An arginine on an exposed strand of the urease accessory protein UreE from Hyphomicrobium marks the meeting of two kinds of surface. On one side are more arginines, and on the other is a hydrophobic patch running to the amino terminus.

The target sequence is: MLLIDRIVGDRNDPDLHHKLHEYEHRGIAVDTVRVAPSDLDRRRLRVRTEQGEDLAIALSRQERLFDGAILYLTDDKAIVLRAQEQRWLRIVPNTKRDAVELGYLVGNLHWRVRFEDEHILVSLDGPVETYIARIEPMLHDGRVTAEEVQ

The starting design, a helical minibinder of 76 residues, is: NDEEEDEDVIEEAEFLLEIAADNDDPDEGLIEKARRVRRDARRLARRSSGRKQQQFRMIARQLRAMIIRAERKRAQ

The two are predicted to dock like this:
Amino acid sequence: MLLIDRIVGDRNDPDLHHKLHEYEHRGIAVDTVRVAPSDLDRRRLRVRTEQGEDLAIALSRQERLFDGAILYLTDDKAIVLRAQEQRWLRIVPNTKRDAVELGYLVGNLHWRVRFEDEHILVSLDGPVETYIARIEPMLHDGRVTAEEVQ
Amino acid sequence: NDEEEDEDVIEEAEFLLEIAADNDDPDEGLIEKARRVRRDARRLARRSSGRKQQQFRMIARQLRAMIIRAERKRAQ
Repeated sequence: MLLIDRIVGDRNDPDLHHKLHEYEHRGIAVDTVRVAPSDLDRRRLRVRTEQGEDLAIALSRQERLFDGAILYLTDDKAIVLRAQEQRWLRIVPNTKRDAVELGYLVGNLHWRVRFEDEHILVSLDGPVETYIARIEPMLHDGRVTAEEVQ
Repeated sequence: NDEEEDEDVIEEAEFLLEIAADNDDPDEGLIEKARRVRRDARRLARRSSGRKQQQFRMIARQLRAMIIRAERKRAQ
């Protein structure tokens, strides 16, 4: 298990961008770790790369994970972070009153949301079933409908 | 500040102990990190009293046991 205790750089930095392109052209390993968007706020996590490397990430308070972060860089290997695609639960209220009650419920649950027309998109950080359970009364009564989207 | 340092040491120790249970190939960097966190826990224990002192002493003992086990795994 390899310790990652600092971010080396950003792959979008021109010098690092060129270096990683040279690695790929020369067949030097450029490994990837995929991290859920909700995990980008974490400073400590254990992850496995696509090539099977086991990492212990333990960053200082001054650093945060981001898409394109270079976690490891030697002459023989690079490891780059990629943010996974965000999952959403679309909730469609039936009436204006249902929309108000839904907005209050979602806010009270401290869910992260986006608004799209008259829909609420809830950011999913785990199994959709746990979210569905919290809105079940409104689903049962036909006051809302819900569908997982990407 | 002193509260941030206490929390950082506790959180780092908990993370290191959590991952150690399932780490058959500990890197030397992880062992060095555990040694540093243990030194910090011992220092904070000396500056503390009561429950906080006992918490840091317990952390230091757990990290010592983890370091010994990790060193044995590397020697194999």

Every structure and change in binding here is predicted; none is measured. Each round makes substitutions in the parent, the best binder so far.

Round 1 tries D8F, E11Y and K33W, and predicted affinity is far lower. In the parent's first helix, Asp8 forms salt bridges with target Arg43 and Arg61, and Glu11 with target Arg43 and Arg44. The variant has no reliable placement, plausibly because aromatic rings cannot replace that charge pairing.

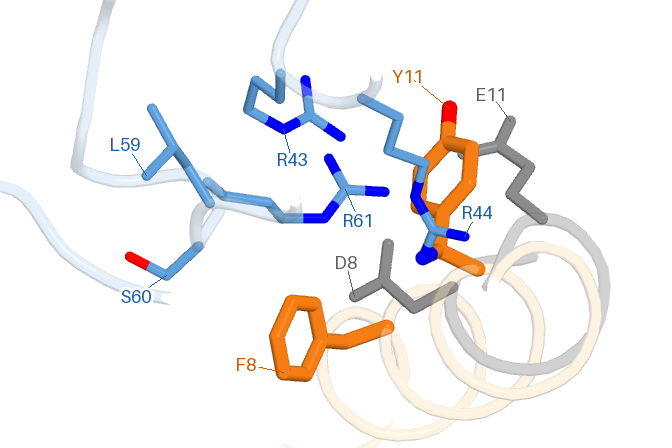
D8F and E11Y near target Arg43, Arg44 and Arg61, with old side chains gray, new ones orange and target residues blue. These views use one predicted model apiece and draw its polar contacts as dashes; a bond that most other predictions lack is treated as absent in the text.

With E7D, I19L and N23V, round 2 underperforms in silico. Binder Leu19 and Val23 still lie against target Met1, but the shorter Asp7 no longer grazes target Arg61, and Glu11 loses its bridge to target Arg43. These small shifts leave the cause uncertain.

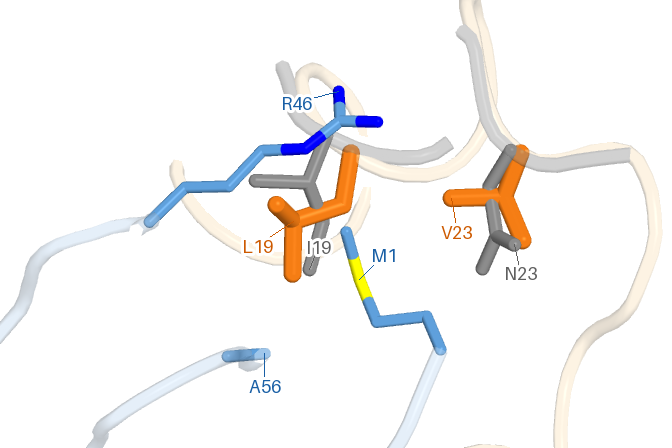
I19L and N23V beside target Met1, Arg46 and Ala56.

Round 3 combines D8E, L30D and R36Q, giving much lower predicted affinity. Leu30, in the parent's second helix, rests on target Met1, Leu3 and Ala56. Burying a carboxylate there should be costly, which may explain why no convincing complex emerges.

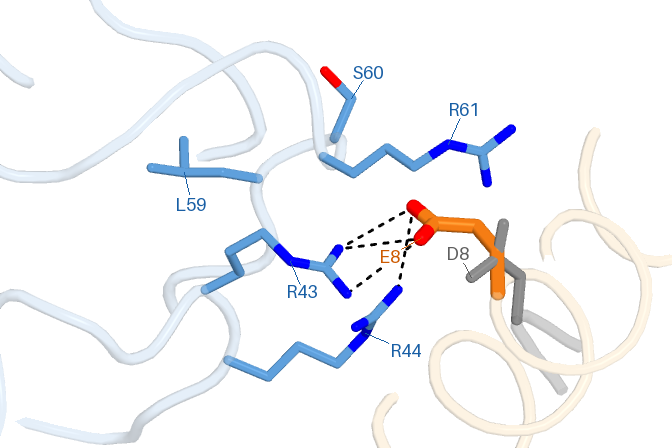
D8E near target Arg43, Arg44 and Arg61.

F15D, D22E and D27R, in round 4, underperform heavily in silico. The parent's Phe15 spans target Arg44, Leu45, Ala56, Ile57 and Ala58. A small, charged aspartate is probably a poor cover for these strands, though the loop substitutions may also contribute and the variant's position is unresolved.

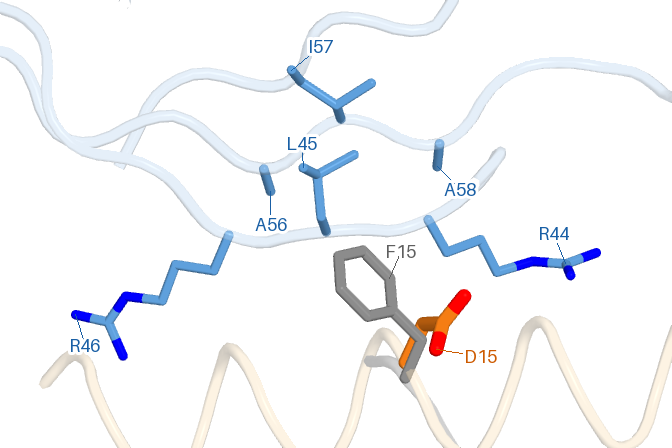
F15D, laid onto the parent's pose, with target Arg44, Leu45 and Ala56 to Ala58.

Round 5 makes E11G, D27A and S49R, and predicted affinity is lower. Glycine gives up Glu11's bridges to target Arg43 and Arg44 and may loosen the helix. The binder's loop also loses backbone hydrogen bonds to target Met1 and Arg46. New bonds from Asp8 to target Arg44 apparently do not compensate.

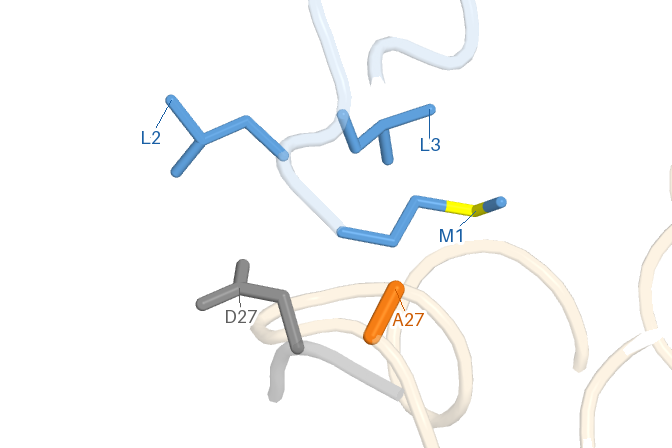
D27A beside target Met1, Leu2 and Leu3.

In round 6, D8S, E12N and N23D leave predicted affinity far lower. No dependable binding geometry is found. Serine lacks the charge that pairs the parent's Asp8 with target Arg43 and Arg61, a likely cost, although the accompanying substitutions alter residues touching target Arg44 and Met1.

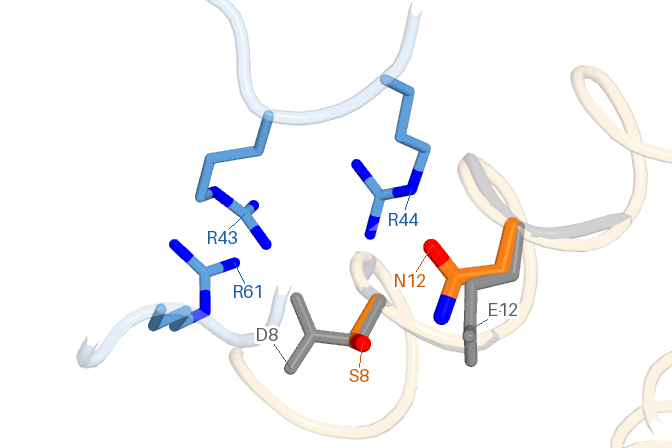
D8S and E12N, laid onto the parent's pose, with target Arg43, Arg44 and Arg61.

Round 7 brings F15Q, N23Y and D27W, and underperforms by a wide margin in silico. Glutamine replaces the ring over the target's strands with a polar amide, while bulky aromatics enter the loop beside target Met1. Either could explain the lack of a settled complex.

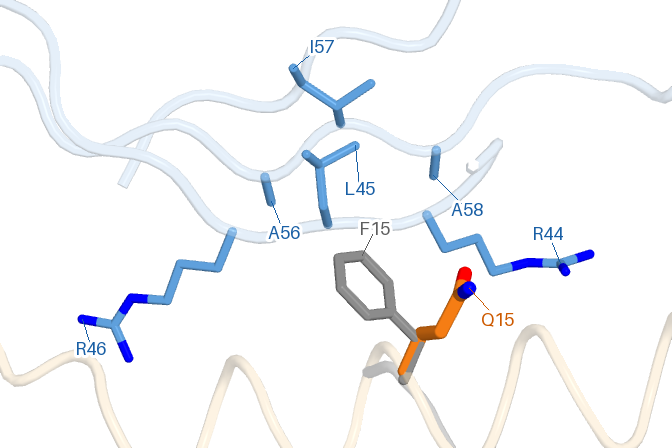
F15Q, laid onto the parent's pose, with target Arg44, Leu45 and Ala56 to Ala58.

For D8E, E11K and D25L in round 8, predicted affinity is lower. Binder Glu8 adds a bridge to target Arg44, but Lys11 loses its predecessor's bridges and brings positive charge toward the arginines. In the loop, Leu25 loses the backbone bond to target Met1. The losses seem to outweigh the gain.

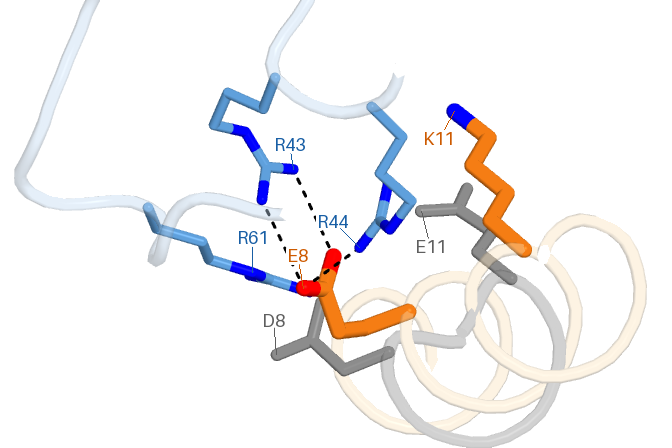
D8E and E11K facing target Arg43, Arg44 and Arg61.

Round 9, with E7W, E11Y and D25F, strongly underperforms in silico. The variant cannot be placed with confidence. Exchanging acids for rings presumably weakens attraction to the target's arginines, particularly at binder position 11.

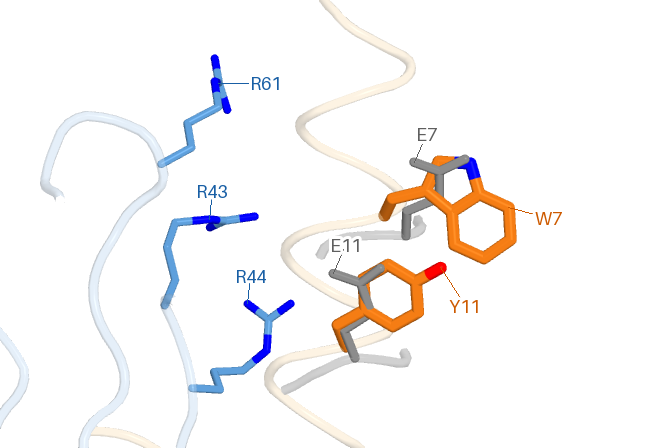
E11Y and E7W near target Arg43, Arg44 and Arg61.

Round 10 introduces D8E, V9E and P26D, and predicted affinity is much lower. The parent's Val9 makes no lasting target contact and Pro26 only brushes target Met1, so contacts do not explain the loss of a defined complex. The binder's own fold may be disturbed.

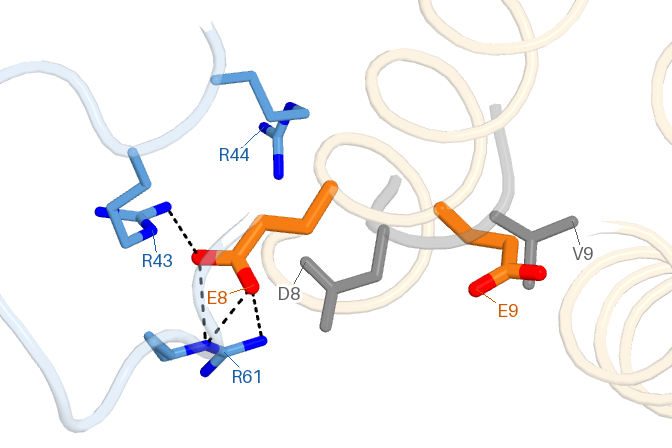
D8E and V9E with target Arg43, Arg44 and Arg61.

D6I, D8E and G29N, in round 11, outperform the parent in silico. The longer Glu8 reaches target Arg44 while still pairing with Arg43 and Arg61. Asn29, in the second helix, settles against target Leu3, which glycine hardly reached, and Ile6 stays clear of the target. Either new contact could help, and all three substitutions carry forward.

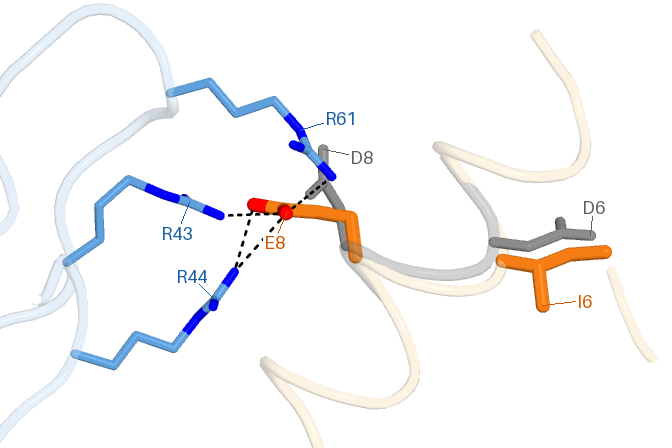
D8E and D6I with target Arg43, Arg44 and Arg61.

Round 12 applies E4Q, F15W and L30Q to this new parent, and predicted affinity is far lower. Tryptophan may be too large for Phe15's seat on the target's strands, and glutamine puts a polar group where leucine met target Met1 and Leu3. Without a trustworthy structure, both remain guesses.

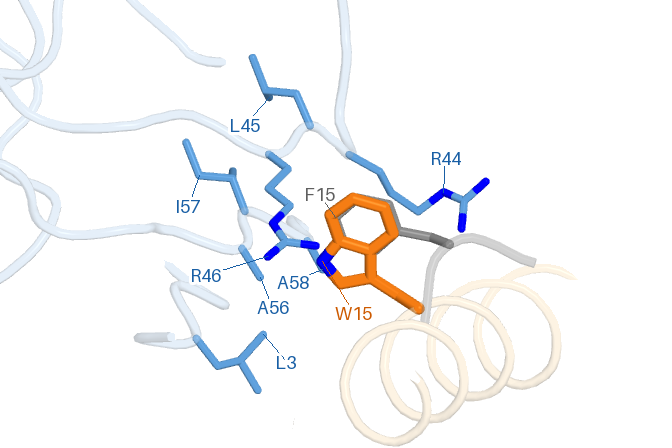
F15W among target Leu3, Arg44, Leu45 and Ala56 to Ala58.

In round 13, E12D, D22L and P26V underperform sharply in silico. Binder Asp12 gains a bridge to target Arg44, but Glu8 loses its bridges to target Arg43 and Arg44. In the loop, Leu22 gives up both the salt bridge and the backbone hydrogen bond to target Arg46, suggesting that a hydrophobic residue suits this spot poorly.

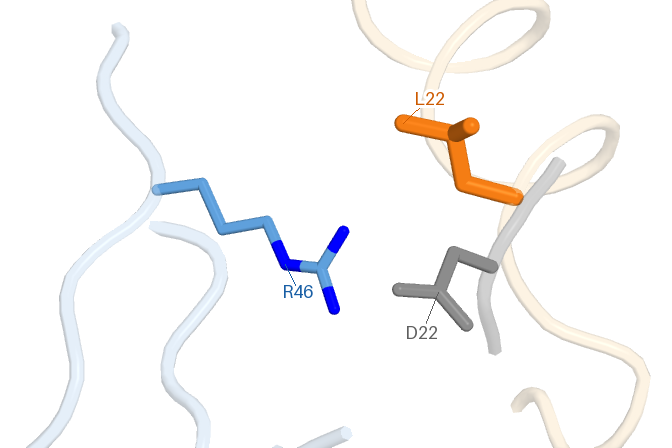
D22L beside target Arg46.

Round 14 tests E8Y, E11F and F15W, with much lower predicted affinity. Acids that paired with the target's arginines disappear while the central ring grows. Lost charge and crowding are both plausible reasons why no clear binding mode appears.

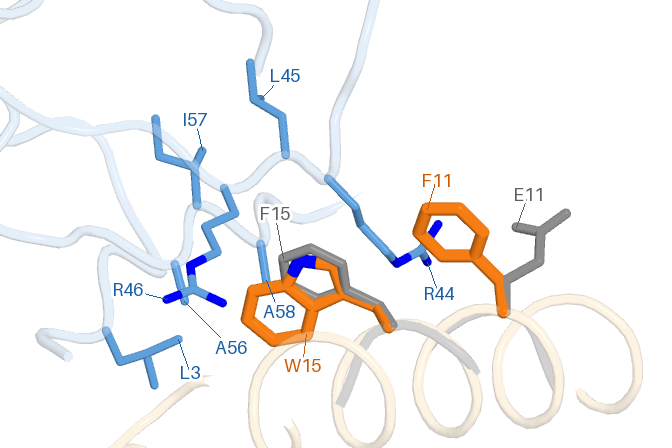
F15W and E11F, laid onto the parent's pose, with target Leu3, Arg44 and Ala56 to Ala58.

E4F, D22N and L30Y leave predicted affinity about unchanged in round 15. Binder Asn22 loses the salt bridge to target Arg46 but keeps the backbone bond, and Tyr30 covers target Met1 and Leu3 as leucine did. Added polar contacts with target Leu3 and Asp5 bring no net gain, so the parent stays.

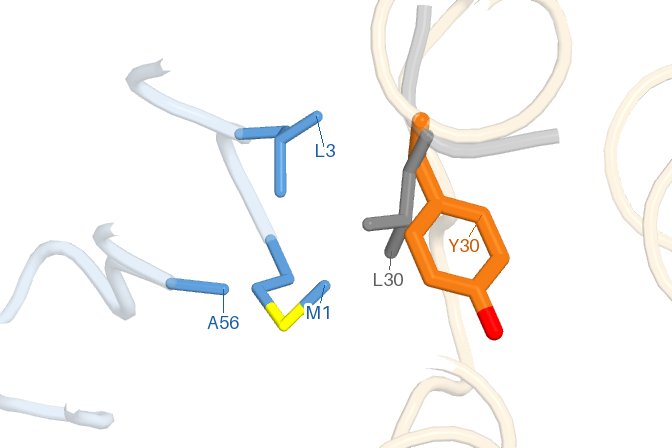
L30Y with target Met1, Leu3 and Ala56.

Round 16 makes E8D, E12D and K33F, and predicted affinity is higher. Binder position 8 returns to aspartate and releases target Arg44, which Asp12 now bridges. Phe33 keeps lysine's contact with target Leu3 and extends to Ala58. Both the redistributed charge pairing and the broader hydrophobic cover may contribute, and this variant becomes the parent.

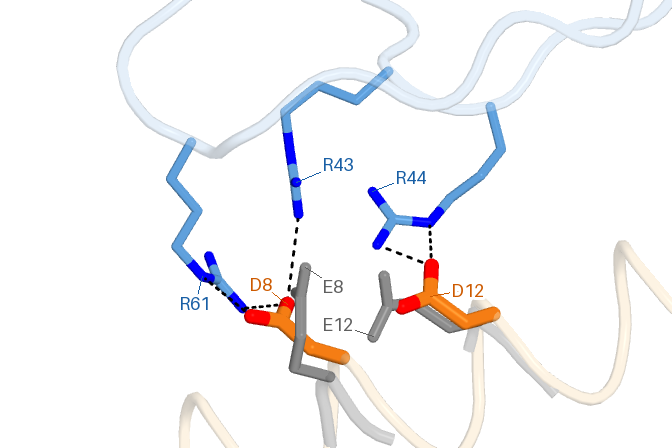
E8D and E12D facing target Arg43, Arg44 and Arg61.

With D12E, D22N and F33M, round 17 roughly matches the parent in silico and is not kept. Binder Glu12 loses the bridge to target Arg44, but Asp8 picks it up. Asn22 has a backbone bond to target Arg46 in place of a salt bridge, and Met33 preserves the packing against target Leu3 and Ala58. The exchanges appear to balance.

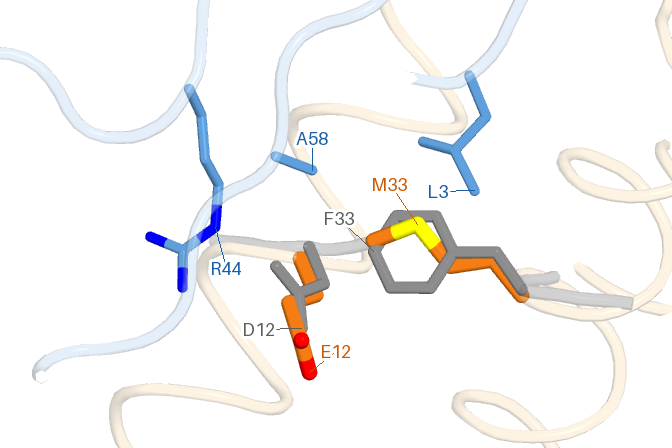
F33M and D12E with target Leu3, Arg44 and Ala58.

Round 18 tries A21P, D27A and M66A, which outperform the parent in silico and are kept. Neither Pro21 nor Ala66 holds a target contact, and Ala27 retains the backbone pairing with target Met1 but loses a hydrogen bond to target Leu3. Binder Asn23 and Asn29 gain bonds to the backbone of target Met1 and Leu3, respectively, and Asp8 bridges target Arg44, while Asp22 loses its bridge to target Arg46. Proline may help shape the loop, but its effect is not isolated.

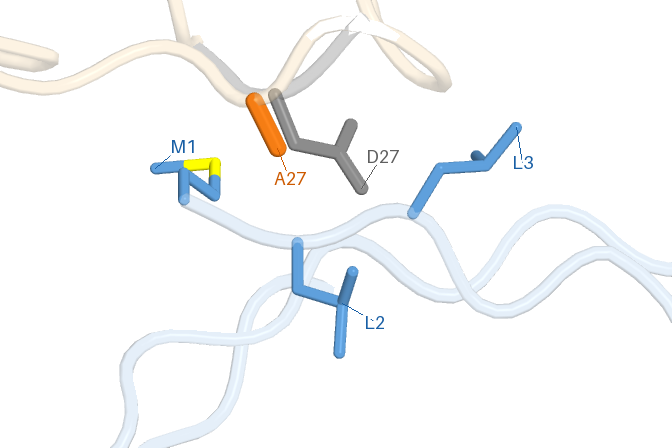
D27A with target Met1, Leu2 and Leu3.

This last variant is the best overall, with far higher predicted affinity than the start. It carries D6I, E12D, A21P, D27A, G29N, K33F and M66A, and its interface is modelled with confidence.

Its sequence is: NDEEEIEDVIEDAEFLLEIAPDNDDPAENLIEFARRVRRDARRLARRSSGRKQQQFRMIARQLRAAIIRAERKRAQ

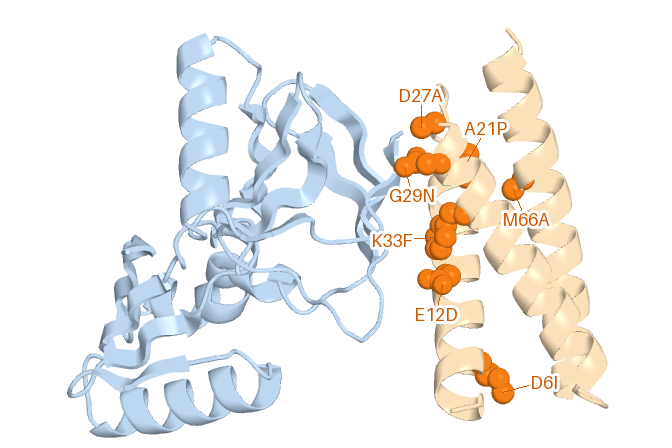
The final complex, with the target pale blue, the binder pale orange and side chains that differ from the start as orange spheres.

Against this target, the predictions favor an acidic face on the binder's first helix, with Glu7, Asp8, Glu11 and Asp12 meeting the cluster of target Arg43, Arg44 and Arg61. Either acid can serve at positions 8 and 12, whereas every variant lacking an acid at 8 or 11 underperforms in silico. Beside these charges, they favor Phe15 across the target's strands and hydrophobic packing from positions 19, 30 and 33 around target Met1, Leu3 and Ala58. Tyrosine at 30 and methionine at 33 appear tolerated.

In the binder's loop, the predictions favor aspartate or asparagine at 22, near target Arg46, and a backbone at 25 and 27 that pairs with target Met1, supported by Asn23 and nearby Asn29. They argue against trading the first helix's interface acids for rings or positive charge, making position 15 polar or larger, and putting aspartate or glutamine at 30. Because the substitutions always come in groups, each of these preferences remains an inference.